Nanobody mutations against a YCII-related domain-containing protein

The starting design is a nanobody (VHH) modelled against a YCII-related domain-containing protein from Ktedonobacteria. All structures and binding effects here are inferred by computation, not observed. Numbering is sequential along each chain, with no antibody scheme.

Target: MFDIPENMIVYYLRLLKRGPNWTPEETPELEQLQSAHLAYGQKLRAEGKLIINGPLIDNGYLRGCGIFRTASLEEAQALSDADPAVQAGRLVSEVHPWMTFKGIFPD

Starting design: QVQLVESGGGLVQAGGSLRLSCAASGFDILYADMHWYRQAPGKEREWVAAIIGTDGETHYADSVKGRFTISRDNAKNTVYLQMNSLKPEDTAVYYCNVRRYGRGFGYDSYWGQGTQVTVSA

Backbone model:
């Protein structure tokens, strides 16, 4: 178990990558999935679970990242796995404990 | 003021070749997903090819693999579709399409006016 140094805090870094059902083409169904994905992110931000997120604009295998403020890695992973785009296999998520300074993000 | 202007369409005999161009303005194609679609009379618009990402990764519909090549010239902000071994079933209006991130991380999608390709038997 890692002891958190004084004046440091752990958040959970989410990386979103192309999933097994990812395709380069866009369809009305995929546009609907994108809308659901964005709405889920908005919900998590409103609940204070997701501090910040955004896409990587180089449009490669790595698609986006975000920072979770949760009580545990398990909670962050569960929230990330519940994302509609992850559930559909369009994206795959991985979540890592990420340490930084206290006070970097507003409460 | 995103604009896409296709050119290079025309009438060609089966087995022939054409090269389509899509001149883009108002954005940098390097940070966008660029696509070709086509629509034959009475049919739904179908995806043909894409060039995406800063690495220029290319993807093709099965119906055109090995015959069509998508490419780009970043300095000219232009995407190309080289069409070889053309068949009558390739007859369609060909559209250039861009997808790029807009406000709120949604995709903005823009279409050109299209260029007619007609392949005679």
């Amino acid at each position: 178990m890692f002891d958190i140094p004084e004046n440091m805090i752990v958040y959970y870094l989410r990386l979103l990558k192309r999933g097994p059902n990812w395709t380069p083409e866009e369809t009305p169904e995929l546009e609907q999935l994108q809308s659901a994905h964005l709405a889920y992110g908005q919900k998590l931000r409103a609940e204070g679970k997701l501090i910040i997120n955004g896409p990587l604009i180089d449009n490669g295998y790595l698609r986006g990242c975000g920072i979770f403020r949760t009580a545990s890695l398990e909670e962050a992973q569960a929230l990330s796995d519940a994302d509609p785009a992850v559930q559909a296999g369009r994206l795959v998520s991985e979540v890592h404990p990420w340490m930084t300074f206290k006070g970097i993000f507003p409460d | 003021q995103v604009q896409l202007v296709e050119s290079g369409g025309g009438l060609v005999q089966a087995g022939g070749s054409l090269r389509l161009s899509c001149a883009a303005s108002g954005f940098d194609i390097l940070y966008a997903d660029m696509h070709w679609y086509r629509q034959a009379p009475g049919k739904e618009r179908e995806w043909v090819a894409a060039i995406i990402g800063t690495d220029g990764e290319t993807h093709y519909a099965d119906s055109v693999k090995g015959r069509f090549t998508i490419s780009r010239d970043n300095a000219k902000n232009t995407v190309y579709l080289q069409m070889n071994s053309l068949k009558p079933e390739d007859t369609a209006v060909y559209y250039c399409n861009v997808r790029r991130y807009g406000r709120g991380f949604g995709y903005d999608s823009y279409w050109g006016q299209g260029t007619q390709v007609t392949v005679s038997a």

The binder's CDR1 meets the target's I57 and N59, while CDR2 lies against W22, P24 and D58 and forms a salt bridge with R18. Framework residues Y37 and W47 meet the target's P24–E26 loop. CDR3 reaches the target's E26, helical E31 and Q34, and strand residues N53–P55 and R63. Each mutant is compared with the baseline, the best design so far.

Mutant 1. L30→I changes a CDR1 residue with no steady target contact. Under this variant, interaction with the target is predicted to be disfavoured. No reliable pose emerges, and the contacts do not explain why. The baseline stays.

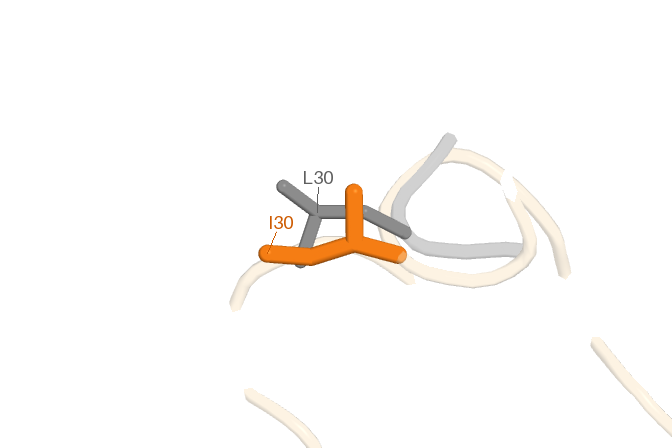
L30→I laid onto the earlier pose, old side chain gray and new orange, with no target residue (blue in the close-ups) near enough to draw. The close-ups each come from a single predicted structure, whose polar contacts are dashed; the text counts only contacts that most of the models share.

Mutant 2. R99→Y and Y101→L alter CDR3, where R99 rests against the target's E26 and forms a salt bridge with E31, and Y101 lies on P55. Predicted effect on affinity: strongly detrimental. The binder cannot be placed with confidence. Losing the charge pair or the ring at 101 could be responsible, and neither mutation is kept.

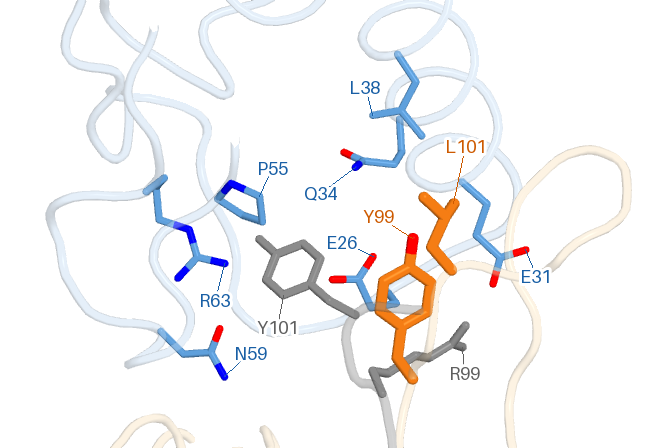
R99→Y and Y101→L on the earlier pose, with target E26, E31, P55 and R63.

Mutant 3. A32→L enlarges a CDR1 residue that grazes the target's N59, and Y101→T removes the ring over P55. For this variant, predicted binding deteriorates sharply. The pose is uncertain. Threonine may be too short to cover the proline, or leucine may crowd CDR1. The baseline stays.

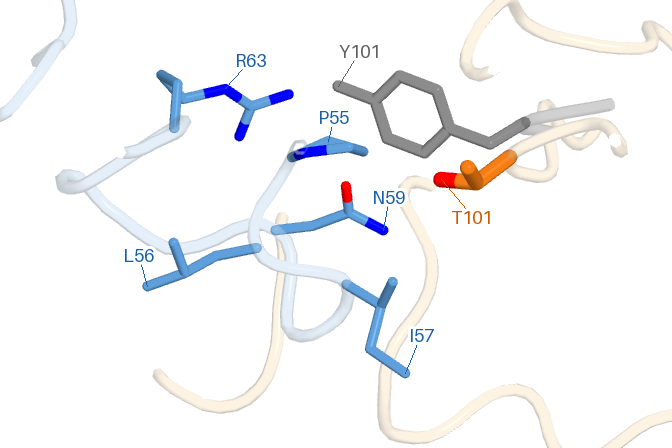
Y101→T with target P55, I57 and R63.

Mutant 4. R99→N replaces the partner of the target's E26 and E31, and G106→Y adds a CDR3 ring where glycine skims the target's L38. Interaction is expected to be strongly disfavoured. No dependable pose results. Short, neutral asparagine cannot form the salt bridge, though the tyrosine may also contribute. Both are dropped.

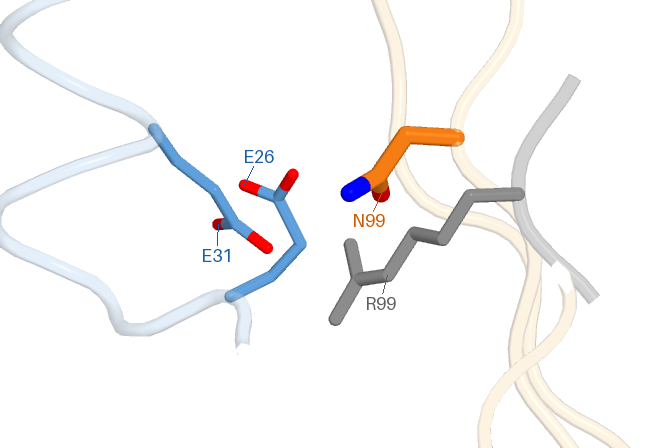
R99→N with target E26 and E31.

Mutant 5. Y31→W enlarges the CDR1 ring on the target's I57, and G106→R adds a long side chain near L38. Predicted effect on affinity: beneficial. W31 covers both I57 and D58, while R106 only brushes L38. The binder's D33 now rests against N59 and its Y101 against I57, though Y107 loses the target's Q34 and R63. The broader indole plausibly covers the loop better, but neither mutation is tested alone. Both enter the baseline.

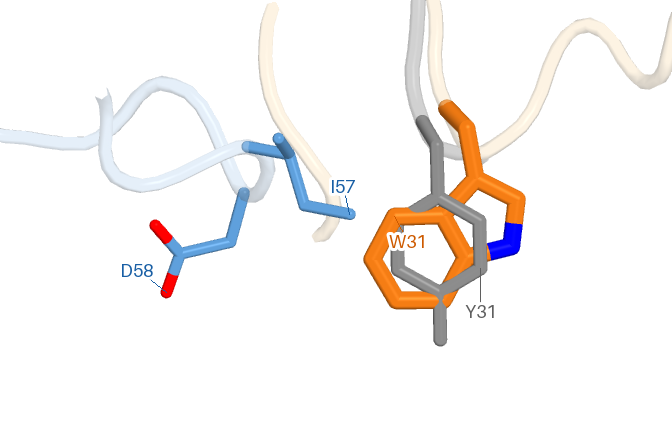
Y31→W with target I57 and D58.

Mutant 6. I52→P changes the CDR2 residue against the target's W22, and F105→K replaces the CDR3 ring lying along N53, G54 and P55. Binding probably deteriorates greatly. The model finds no convincing placement. Proline may distort CDR2, and lysine offers a charge where a flat face covered the strand. The baseline stays.

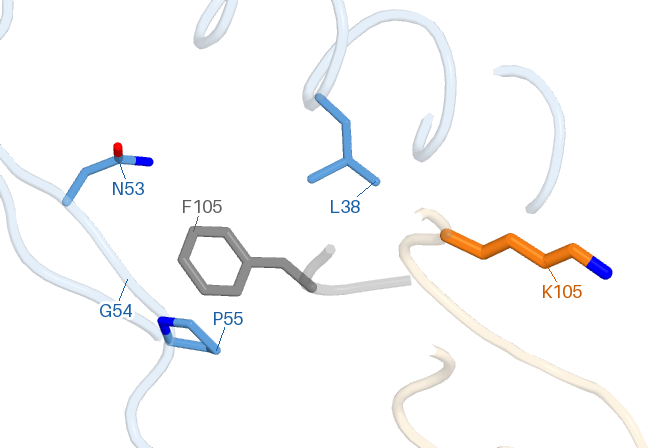
F105→K on the earlier pose, with target L38 and N53–P55.

Mutant 7. G53→P and G104→A replace glycines in CDR2 and CDR3, the first in light contact with the target's D58 and N59, the second with L38. Interaction is predicted to be disfavoured. P53 settles against N59 and A104 still only skims L38, while the binder's I52 loses W22. Either loop may need glycine's backbone freedom. Neither mutation is kept.

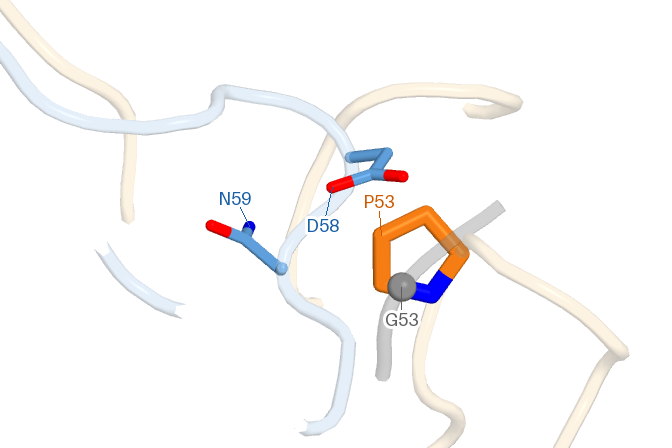
G53→P with target D58 and N59.

Mutant 8. D33→R reverses the charge of a CDR1 residue that touches and hydrogen-bonds to the target's N59. Expected effect on affinity: beneficial. R33 stays against N59 and forms a salt bridge with the target's E26. The binder's W31 gains a backbone hydrogen bond to N59, H35 meets E26, and Y107 regains Q34. Reaching the acidic E26 apparently outweighs repulsion from the target's nearby R63 and R90. R33 joins the baseline.

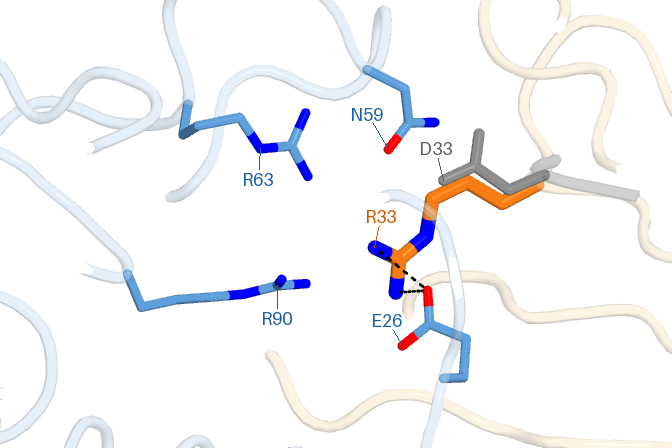
D33→R with target E26, N59, R63 and R90.

Mutant 9. R99→S shortens the residue that contacts the target's E26 and pairs with E31. For this variant, predicted binding deteriorates steeply. No trustworthy pose remains. This single mutation suggests that arginine's reach and charge matter here, consistent with the tyrosine and asparagine mutants. The baseline stays.

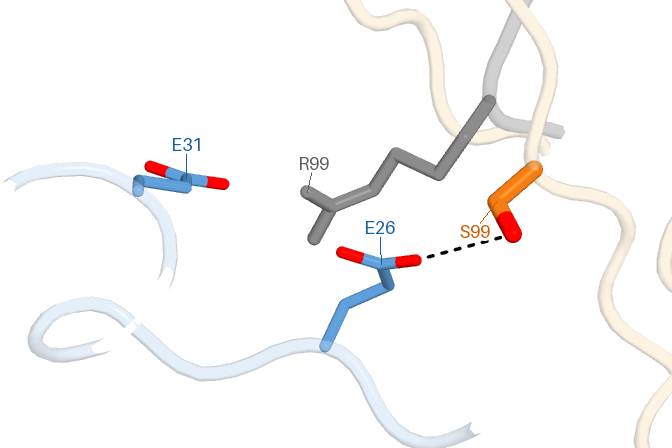
R99→S with target E26 and E31.

Mutant 10. R33→F replaces the arginine spanning the target's E26 and N59. T54→I changes a CDR2 residue that lies against the target's D58 and shares a backbone hydrogen bond with it. Interaction is predicted to be heavily disfavoured. The pose is unresolved. Both mutations put nonpolar groups beside acidic residues, so either could be costly. Both are dropped.

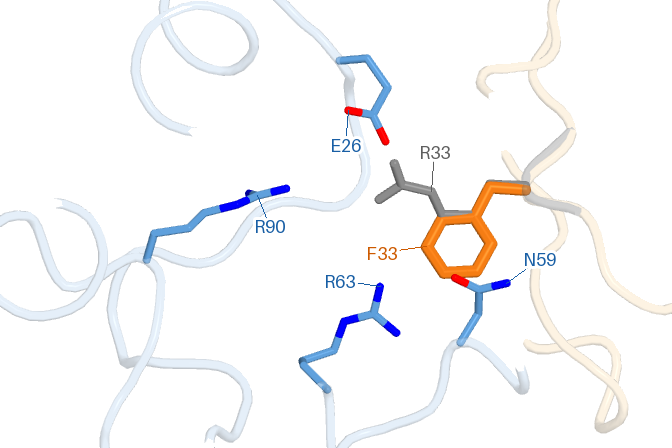
R33→F on the earlier pose, with target E26, N59, R63 and R90.

Mutant 11. H59→L removes a CDR2 ring from the target's W22 and P24, and R99→N removes the charge facing E31. Predicted effect on affinity: strongly detrimental. The binder again has no reliable placement. Losing R99 could suffice, given the serine mutant, so this says little about L59. The baseline stays.

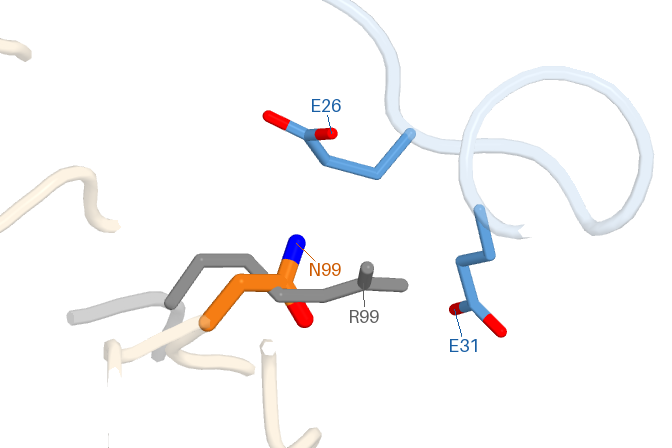
R99→N on the earlier pose, with target E26 and E31.

Mutant 12. I52→Y enlarges the residue against the target's W22, and Y107→S trims the CDR3 residue against Q34. Binding probably deteriorates markedly. No pose is well supported. Tyrosine may be too bulky beside W22, but this pair alone cannot separate the two effects. Neither is kept.

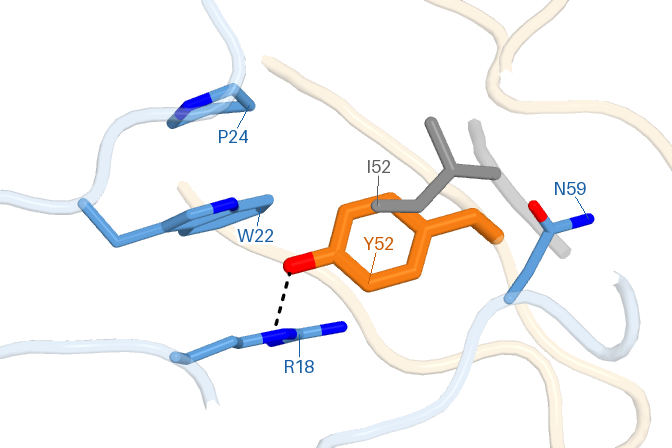
I52→Y with target R18, W22, P24 and N59.

Mutant 13. R33→I puts a branched hydrocarbon in place of the arginine contacting the target's E26 and N59. Interaction is expected to be strongly disfavoured. I33 touches W22 and N59, and the binder's H35 and A50 meet P24. However, the salt bridge is gone, H35 and Y37 lose E26, and W31 loses I57. Nonpolar contact seems a poor substitute for the polar bonds that arginine or aspartate makes here. The baseline stays.

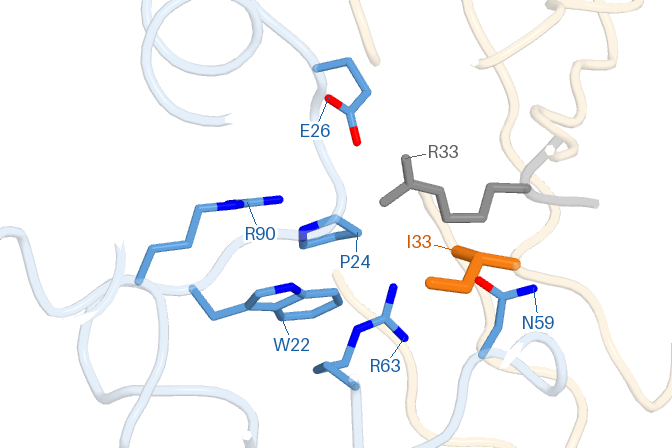
R33→I with target W22, P24, E26 and N59.

Mutant 14. G53→I adds bulk where glycine grazes the target's D58 and N59. Predicted effect on affinity: detrimental. I53 finds no lasting contact. The binder's I52 gains N59 and Y107 bonds to R63, but R33 no longer rests against N59, and H35 and Y37 lose E26. As with proline, restricting this loop position may shift its neighbours. Glycine stays.

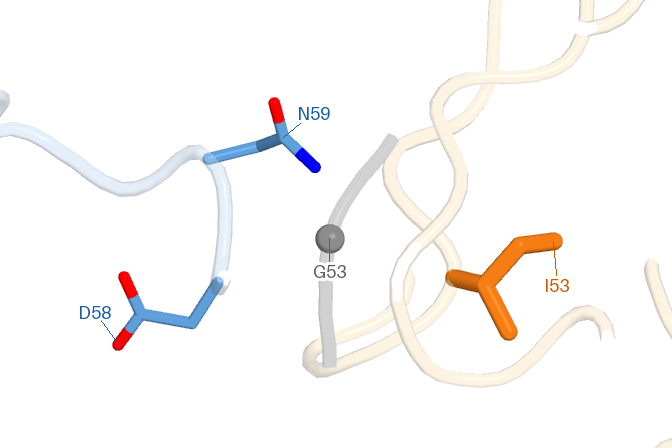
G53→I with target D58 and N59.

Mutant 15. Y107→S, on its own, removes the ring against the target's Q34. For this variant, binding probably improves. S107 makes no steady contact, but the binder's R33 now lies against E26 and hydrogen-bonds to N59, and R99 bonds to the E26 backbone. The smaller residue may let both arginines settle closer. This also points toward I52→Y as the liability in mutant 12, although that baseline differed by keeping nothing else changed and only the pairing was tested. S107 is carried forward.

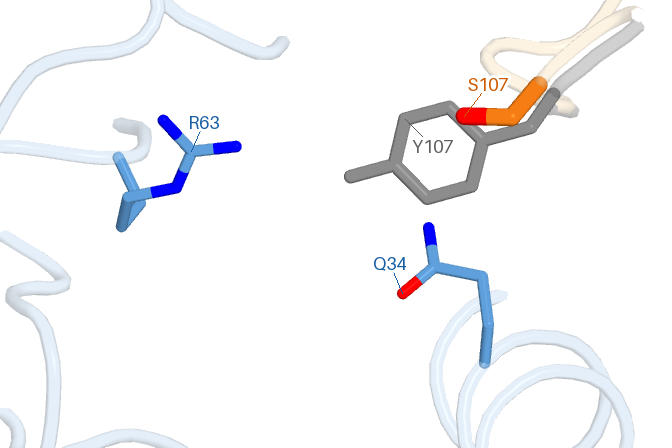
Y107→S with target Q34 and R63.

Mutant 16. F105→G removes the side chain covering the target's N53, G54 and P55. Interaction is predicted to be strongly disfavoured. G105 makes a backbone hydrogen bond to the target's Q34 but loses the strand contacts. The ring probably supplies a broad, flat surface that neither glycine nor lysine offers. The baseline stays.

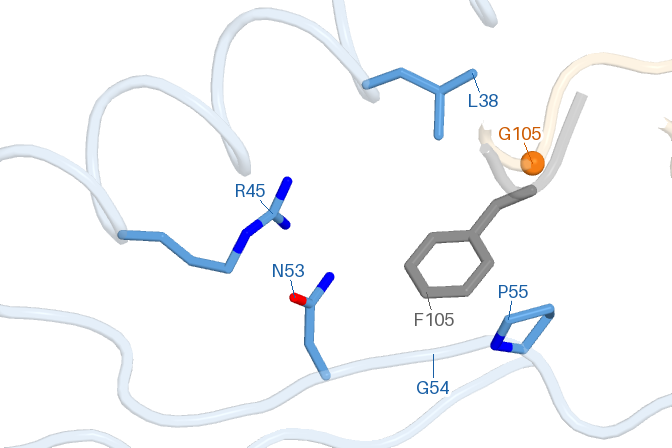
F105→G with target L38, R45 and N53–P55.

Mutant 17. I52→S shrinks the residue against the target's W22. Y101→F removes the hydroxyl from a tyrosine that now lies on P55 and I57 and hydrogen-bonds to R63. Expected effect on affinity: strongly detrimental. No credible pose is found. Lost nonpolar contact with W22, the missing hydrogen bond, or both may be responsible. Neither mutation is kept.

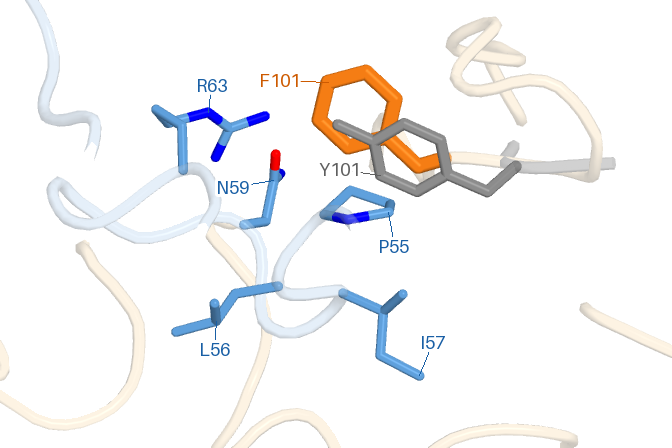
Y101→F with target P55, I57 and R63.

The best design overall is mutant 15, carrying Y31→W, D33→R, G106→R and Y107→S. It is predicted to bind far better than the start, with a confidently modelled interface in which R106 rests against the target's L38.

Final design: QVQLVESGGGLVQAGGSLRLSCAASGFDILWARMHWYRQAPGKEREWVAAIIGTDGETHYADSVKGRFTISRDNAKNTVYLQMNSLKPEDTAVYYCNVRRYGRGFRSDSYWGQGTQVTVSA

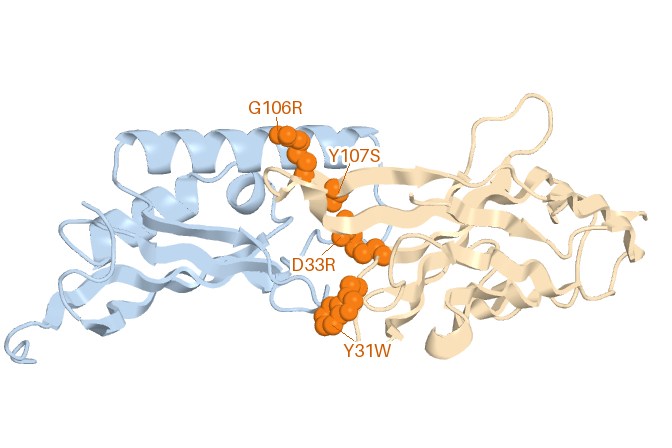
The final complex, target pale blue and binder pale orange, with side chains that differ from the start as orange spheres.

The predictions favour long, positive side chains at binder positions 33 and 99, facing the target's E26 and E31, with H35 and Y37 also bonding to E26. They favour an aromatic ring at 105 over the target's N53–P55 strand, glycine at 53 and a small residue at 107. The binder's W31 and R106 are supported only as a pair. Its I52 and H59 against the target's W22, T54 against D58, and Y101 against P55, I57 and R63 are worth keeping, though they were changed only in combinations. The modelled results argue against nonpolar residues at 33, neutral ones at 99, bulk at 53 and removing the ring at 105.